Tuning an antibody against an EfeO-type cupredoxin-like protein

The target was an EfeO-type cupredoxin-like domain-containing protein from Alphaproteobacteria: MSVVALAVVLAAAGSARADLSSTIRIVLQKGRHYDPTNLFLRRGDTITLVNGDDSAVHHAFIEADRFAFDAGDQEPGKQATLTLKEPGDFIIQCGIHPKMKLTLHVQ

The starting binder was an antibody Fv: VH: QVQLQESGAGLVKPSETLSLTCGVAGGSISGYTWSWIRQPPGKGLEWIGEIRSRRTVSYNPSLKSRVTISVDTSKSQFSLKLSSVTAADTAVYYCARLDELPEDGIGFAYWGQGTLVTVSS VL: DIQMTQSPSILSASVGDRVTITCRASQSIDDDLAWYQQKPGKAPTLVIYDATKLHSGVPSRFSGTESGTEFTLTISSLQPDDFATYYCQQLQNIPRTFGQGTKLEIK

Structure prediction before any mutation:
């Protein structure tokens, strides 16, 4: 039994360290879609991609001029993290499902 | 209209590396998924793997330890290397493009003509 | 891996016949199924995508259906050009597995 439930970590307000002021955003990969399909972030924010499908494999990636990200093959329940260090707009795609796209707007 | 053409040696010795290149003409290589698919003589089709970008590849788990797919955008080519070959790797090798089709569809709409690779002493 | 089981392996028919080829997926693949036609010595050509959608240039006598994990390719009135081997392929997951093929032969 390797089903990984979506874990939401709620940090206490007001006393958070710098890494807790960096919002952790959960992105669900399911049904050939990212949820959400747009995220507004600041530099230093981390997103966690979760394959929420029962059987489908995903492969999140970014190919940008200044950096690349590749989650590898993501079996059901697998998580991958990405910390955004560059401002700009970036598109997370899927190497297996060409229609899947998520736009990151990083300030 | 995009055209795909496989090239490479048609005879490979056992234990050596099979190496093929697919030339892409009449279209952009960037922004598409490019696949290798093989067919042993008289048998069915087997998906080997595919490449979306230089870093984004997916392989058939049955071949993953022996296969490398790469792309060279400046030459409009992508390639297949399959190491440690045996007679079981004798097949016609196709390159193909995975297309985005109307109404959010997908399918392999463009194929090369195929090239036979024989693994023999 | 998702297994795709085609039936029959060989189908003998005459010009003008209505023929149906079946493909069953070992698990749900939604509509991520393609049908291909292959003639001897040639590459496969796309006939149907997304289980039911006719690829451009394919004659309207070809059609596809989907019911759960069972998919069909039907040729309503067989023409001489239709004698070939037909393959289904699932496109939901890697490896993108093909059925074993159905050889459609002249009776």

The site combined nonpolar side chains (Phe61, Ile96, Pro98) with acidic ones (Glu63, Asp70) facing the heavy chain's CDR-H2 loop and basic ones (Arg32, Lys99) elsewhere. Every structure and binding effect described here was computed, and none was measured.

Antibody residues are labelled heavy or light and numbered sequentially along each chain; residues without a chain label belong to the target. Each round began from the best design so far and was compared with it, and replacements were carried forward only where stated.

Round 1 tried heavy Asp104His + light Asp32Tyr. The heavy aspartate had rested against Lys99, and the light one had formed a salt bridge with Arg32. The pair was predicted to weaken binding. The histidine stayed against Lys99 and added backbone hydrogen bonds, while the tyrosine held Arg32 with a hydrogen bond in place of the salt bridge. Removing negative charge beside these basic residues was the likely cost.

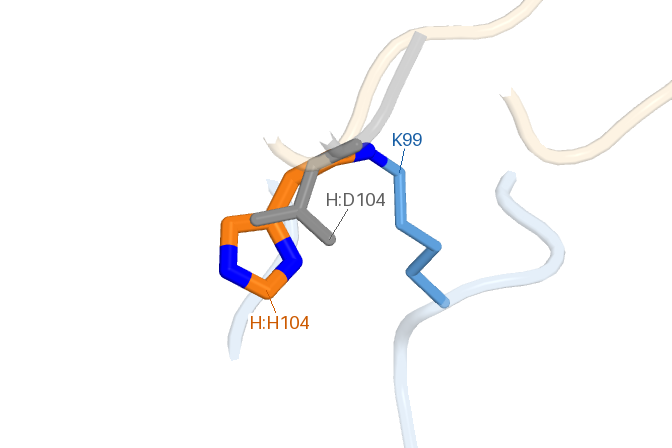
Heavy Asp104His beside Lys99, with the old side chain gray, the new one orange and the target blue. In every panel, a dashed line is a polar contact in that particular model; the description keeps to bonds found in a majority of the models.

Round 2 combined heavy Arg54Gly + light Ile94Arg. The arginine had only grazed Glu63, and the isoleucine had lain against Ile96. Predicted binding was essentially unchanged. The glycine made no lasting contact, whereas light Arg94 kept Ile96, hydrogen-bonded to His59 and paired with Asp73. Packing lost elsewhere, at Phe61 and Ala56, may have cancelled those gains.

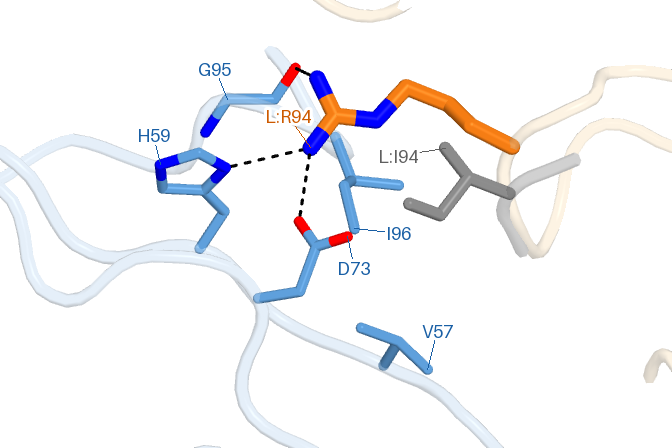
Light Ile94Arg among target Val57, His59, Asp73, Gly95 and Ile96.

In round 3, heavy Arg55Lys + heavy Ser58Pro replaced an arginine that brushed Ala68 and Asp70 and a serine hydrogen-bonded to Asp73. Binding was predicted to stay about level. The lysine settled against Asp70 and heavy Glu100 gained a salt bridge to Lys101, but hydrogen bonds to Asp73 and Glu63 disappeared, apparently an even trade.

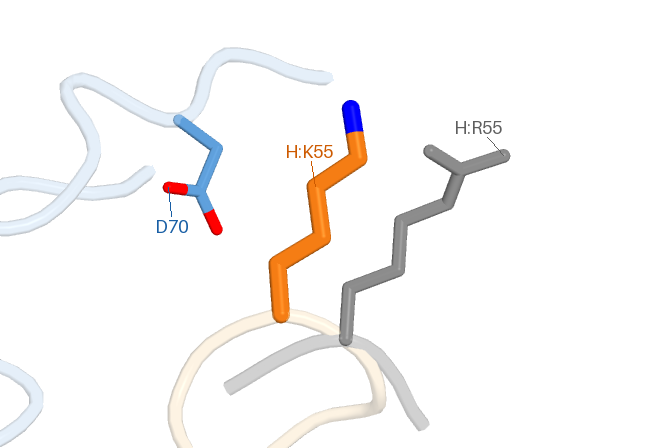
Heavy Arg55Lys near Asp70, with the old binder laid onto the new pose.

Round 4 made light Asp32Glu + light Gln92Asn, where the aspartate had paired with Arg32 and the glutamine had shared a backbone hydrogen bond with His97. Little difference in binding was predicted. Both interactions survived, suggesting that these positions could absorb a change in length when the chemistry was preserved.

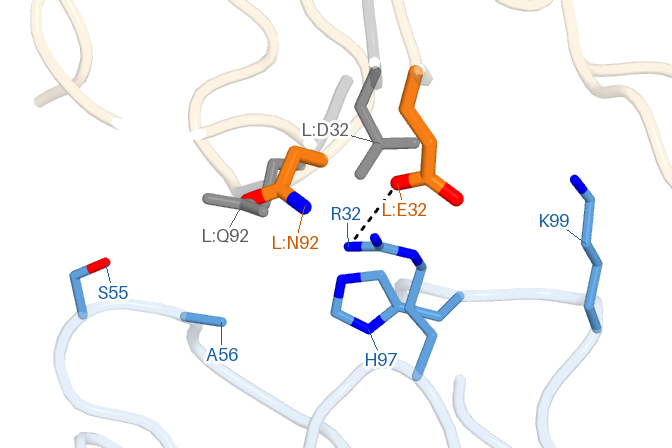
Light Gln92Asn and light Asp32Glu with Arg32, Ser55, Ala56, His97 and Lys99.

Round 5 brought heavy Val57Leu + light Asp31Tyr. The valine had skimmed His59 and Asp73, and the aspartate had made a salt bridge with Arg32. The prediction for binding hardly moved. The leucine remained peripheral and the tyrosine found no steady partner, so that particular salt bridge seemed dispensable in this design.

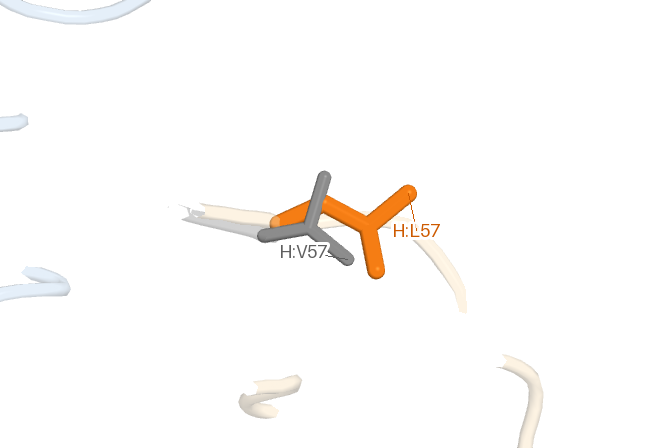
Heavy Val57Leu, with no target residue close enough to draw.

Round 6 tested light Ser28Tyr + light Arg96Val. The serine had just reached Ser55, while the arginine had hydrogen-bonded to the backbone of target Ile96. Together they were predicted to weaken binding greatly. The complex could not be modelled with confidence, so no new contacts could be read. A valine side chain cannot donate that hydrogen bond, which made it a suspect, though the tyrosine could have contributed.

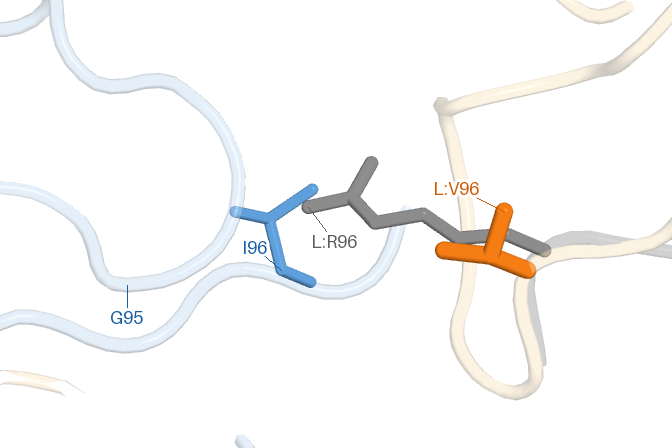
Light Arg96Val beside target Gly95 and Ile96.

Round 7 made a single replacement, heavy Thr56Ile. The threonine had sat against His59 and Phe61 and hydrogen-bonded to Asp70. This was predicted to strengthen binding, and it was carried forward. The isoleucine gave up the hydrogen bond but covered Gly95 as well as both rings, while heavy Arg54 and heavy Arg55 gained salt bridges to Glu63 and Asp70, respectively. A larger nonpolar side chain probably suited this patch, leaving the acids to its charged neighbours.

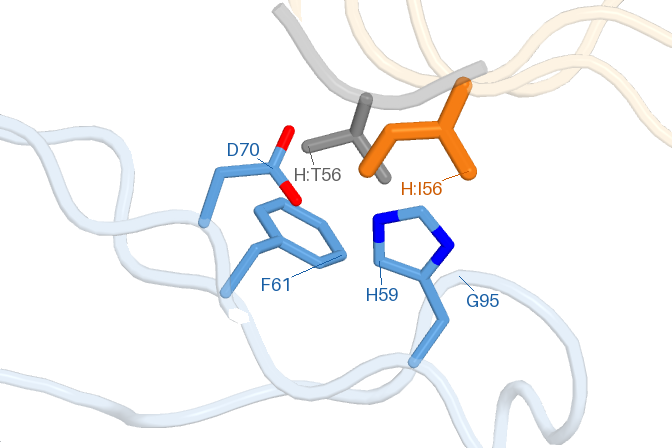
Heavy Thr56Ile with His59, Phe61, Asp70 and Gly95.

Round 8 turned to heavy Arg52Ile, at an arginine that hydrogen-bonded to Gln93 and touched Gly95. It was predicted neither to strengthen nor to weaken binding appreciably. The antibody shifted, and the isoleucine leaned on Phe61. New CDR-H3 contacts with Pro98 and Lys99 may have offset the lost polar bonds.

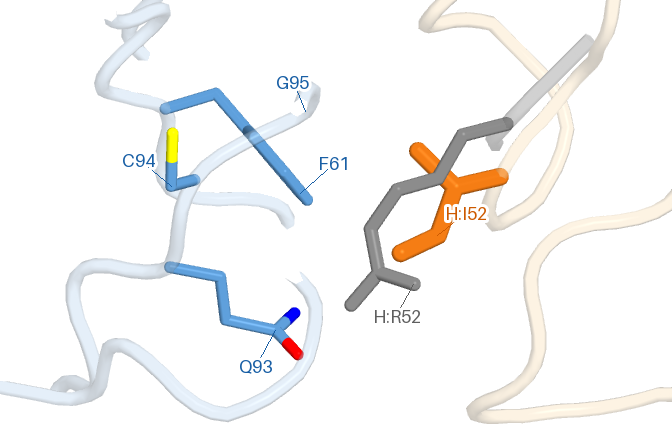
Heavy Arg52Ile near Phe61, Gln93, Cys94 and Gly95.

In round 9, light Arg96Asn replaced the arginine bonded to the backbone of target Ile96. Binding was predicted to weaken sharply. The asparagine made no steady contact, and gains elsewhere did not compensate. Although polar, it was probably too short to reach the backbone, an explanation that also fitted the valine of round 6.

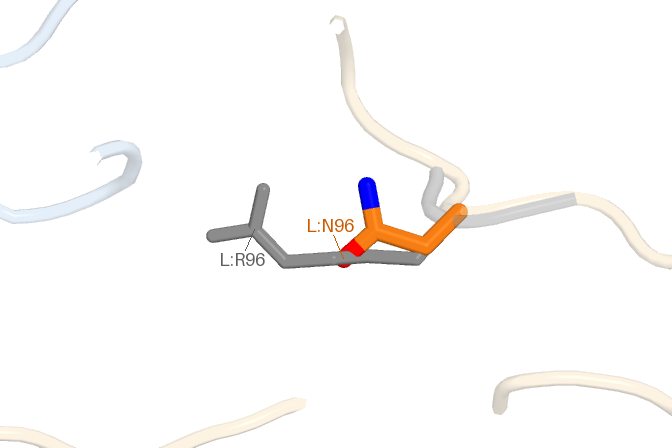
Light Arg96Asn, with the old binder laid onto the new pose and no target residue close enough to draw.

Round 10 tried heavy Ile56Ser, where the isoleucine had covered His59, Phe61 and Gly95. The replacement was predicted to weaken binding. Serine scarcely reached Gly95, and heavy Arg55 lost its salt bridge to Asp70. With both serine and threonine behind isoleucine, nonpolar bulk appeared to be what this position needed.

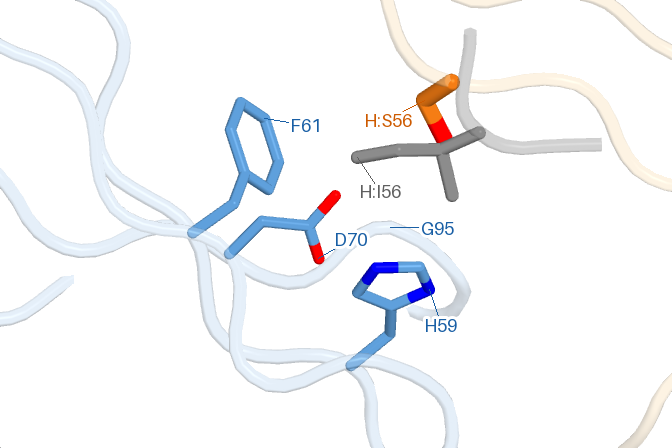
Heavy Ile56Ser facing His59, Phe61, Asp70 and Gly95.

Round 11 paired light Gln92Asn + light Ile94Val. By then the glutamine only brushed Arg32 and His97, and the isoleucine still lay against Ile96. These replacements were predicted to strengthen binding, and both were kept. The shorter side chains made the same contacts as before, so the contacts did not explain the gain, and neither replacement could be credited alone.

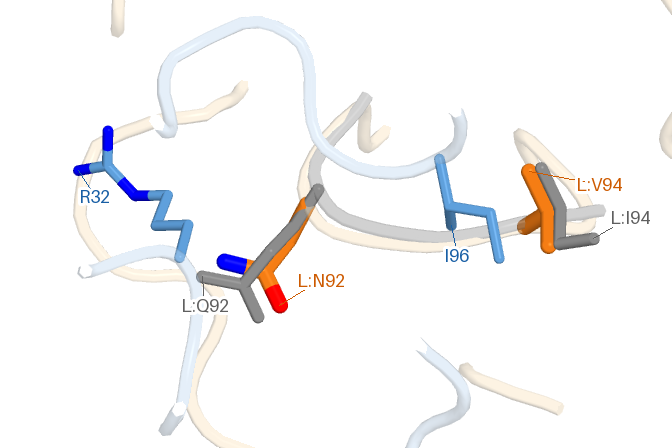
Light Gln92Asn and light Ile94Val with Arg32 and Ile96.

Round 12 introduced heavy Arg52Thr + heavy Ser53Ala. Both old residues had touched Phe61, with the arginine also meeting Gly95 and hydrogen-bonding to Gln93, and the serine bonding to Glu63. Weaker binding was predicted. The threonine only grazed Gly95, the alanine lost contact, and heavy Arg55 let go of Glu63 and Asp70. Since isoleucine had been tolerated at heavy position 52, the cost may have come from losing the serine or from shrinking both residues at once.

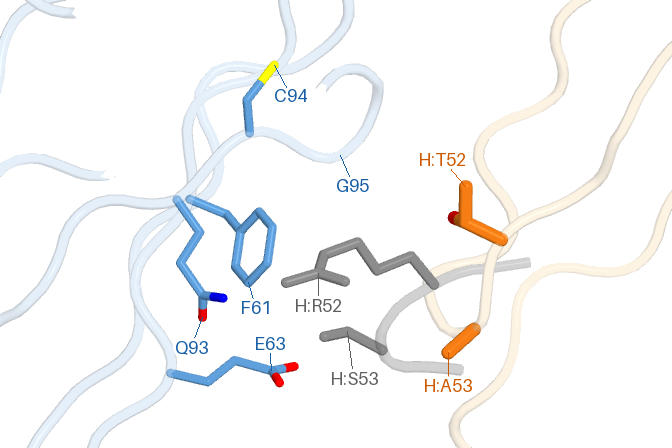
Heavy Arg52Thr and heavy Ser53Ala with Phe61, Glu63, Gln93, Cys94 and Gly95.

In round 13, heavy Ile56Thr + light Asn92Gln returned both positions to their starting residues. The isoleucine had covered His59, Phe61 and Gly95, and the asparagine had lightly touched Arg32 and His97. This was predicted to weaken binding substantially. The threonine regained its bond to Asp70 and the glutamine bonded to Ser55 and His97, but the threonine missed Gly95 and the CDR-H2 salt bridges to Glu63 vanished. As in round 7, packing and nearby charge pairing seemed worth more than the hydrogen bonds.

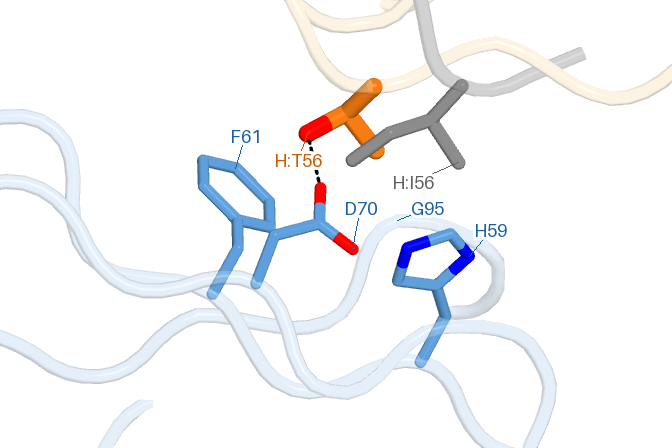
Heavy Ile56Thr beside His59, Phe61, Asp70 and Gly95.

Round 14 combined heavy Gly105Asp + light Asn93Pro. The glycine had made glancing contact with Lys99, and the asparagine with Ala56, Ile96 and His97. Predicted binding weakened steeply. The aspartate paired with Arg32 and the proline stayed marginal, but heavy Glu100 lost Lys101, while heavy Ile106 and light Asp31 lost Lys99. Removing a glycine or adding a proline restricts the backbone, so either could have distorted its loop.

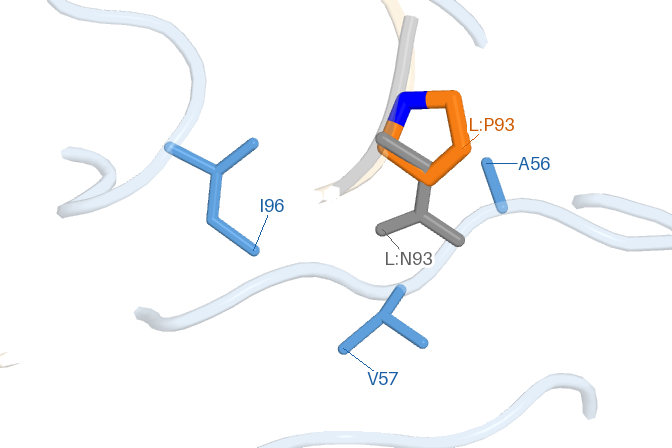
Light Asn93Pro near target Ala56, Val57 and Ile96, with the old binder laid onto the new pose.

Round 15 tested light Asp32Asn + light Asn93Pro, changing the same lightly engaged asparagine and an aspartate that bridged to Arg32 and Lys99. The pair was predicted to weaken binding severely. Light Asn32 kept only a hydrogen bond to Arg32, the proline met target Val57, and the antibody shifted, shedding CDR-H2 contacts. Lost charge was a plausible cause, as in round 1, but so was the proline shared with round 14.

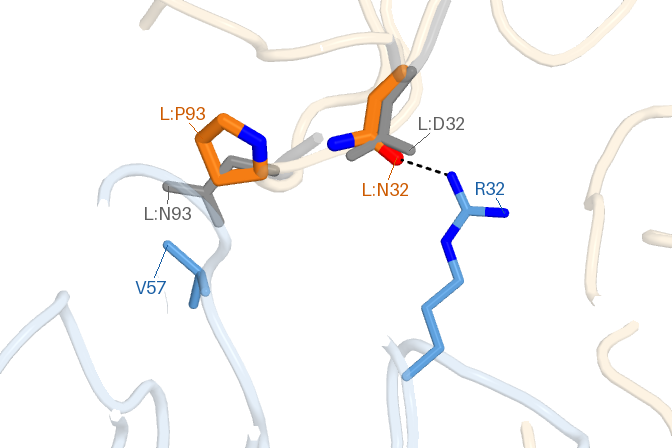
Light Asp32Asn and light Asn93Pro with target Arg32 and Val57, the old binder laid onto the new pose.

Round 16 made heavy Arg55Asn + light Asp50Glu. The arginine had formed salt bridges with Glu63 and Asp70, and the aspartate with Lys99. Binding was predicted to weaken. The asparagine hardly reached Asp70, the glutamate switched to Arg32, and the binding position moved. Neutralizing the arginine probably loosened the hold on the acidic patch, although the glutamate's change of partner may also have mattered.

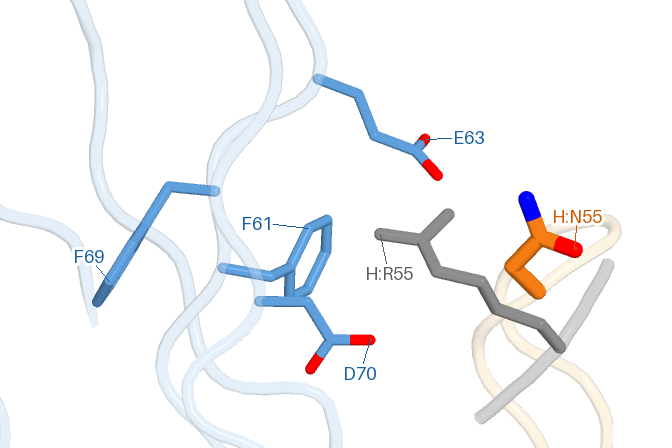
Heavy Arg55Asn with Phe61, Glu63, Phe69 and Asp70.

Round 17 tried heavy Val57Thr + light Asp30Glu. The valine had no steady target contact, and the aspartate had paired with Arg32. The combination was predicted to strengthen binding and was kept. The threonine also stayed clear of the target, while the glutamate retained the salt bridge and both touched and hydrogen-bonded to His33. Its extra reach offered a plausible explanation, though it was never tested alone.

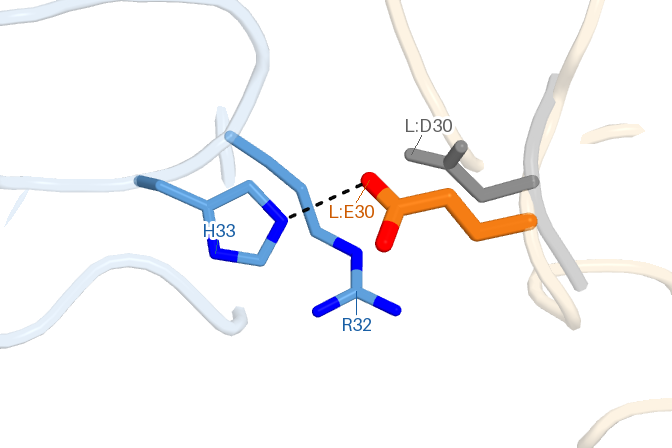
Light Asp30Glu beside Arg32 and His33.

The best design overall carried heavy Thr56Ile + heavy Val57Thr + light Asp30Glu + light Gln92Asn + light Ile94Val. It was predicted to bind far more strongly than the starting antibody, with a confidently modelled interface.

Its sequence was: VH: QVQLQESGAGLVKPSETLSLTCGVAGGSISGYTWSWIRQPPGKGLEWIGEIRSRRITSYNPSLKSRVTISVDTSKSQFSLKLSSVTAADTAVYYCARLDELPEDGIGFAYWGQGTLVTVSS VL: DIQMTQSPSILSASVGDRVTITCRASQSIEDDLAWYQQKPGKAPTLVIYDATKLHSGVPSRFSGTESGTEFTLTISSLQPDDFATYYCQQLNNVPRTFGQGTKLEIK

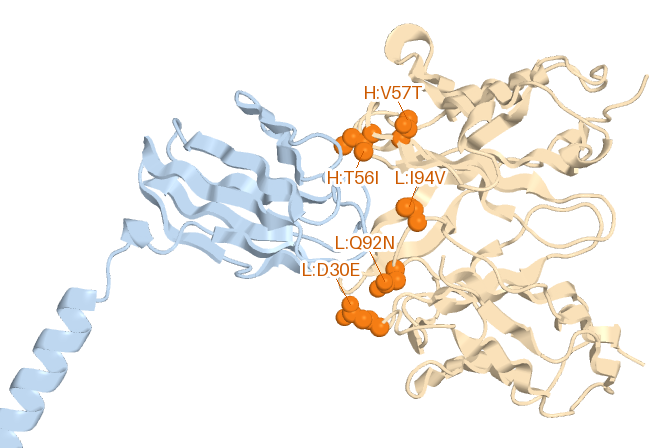
The whole final complex, with the target pale blue, the antibody pale orange and the side chains that differ from the start as orange spheres.

For this target, the predictions favored nonpolar packing supported by matched charges. The clearest preferences, each isolated by single replacements, were a bulky nonpolar side chain at heavy position 56, covering His59, Phe61 and Gly95, and a long hydrogen-bond donor, arginine, at light position 96, reaching the backbone of target Ile96. Heavy Leu98 and heavy Ile106 added packing against Pro98, and light Val94, favored together with light Asn92, lay against Ile96.

The evidence on charge came mostly from paired replacements and was less certain. It favored heavy Ser53 and a basic residue at heavy position 55 facing Glu63 and Asp70, and acidic light-chain residues facing Arg32 and Lys99, especially an acid at light position 32 and a glutamate at light position 30 long enough to reach His33. The predictions argued against small polar residues at heavy position 56, short ones at light position 96 and neutral ones at light position 32, and they gave reason to avoid proline at light position 93 or shrinking heavy positions 52 and 53 together. A new hydrogen bond or salt bridge was no assurance of stronger predicted binding when existing contacts were lost along with it.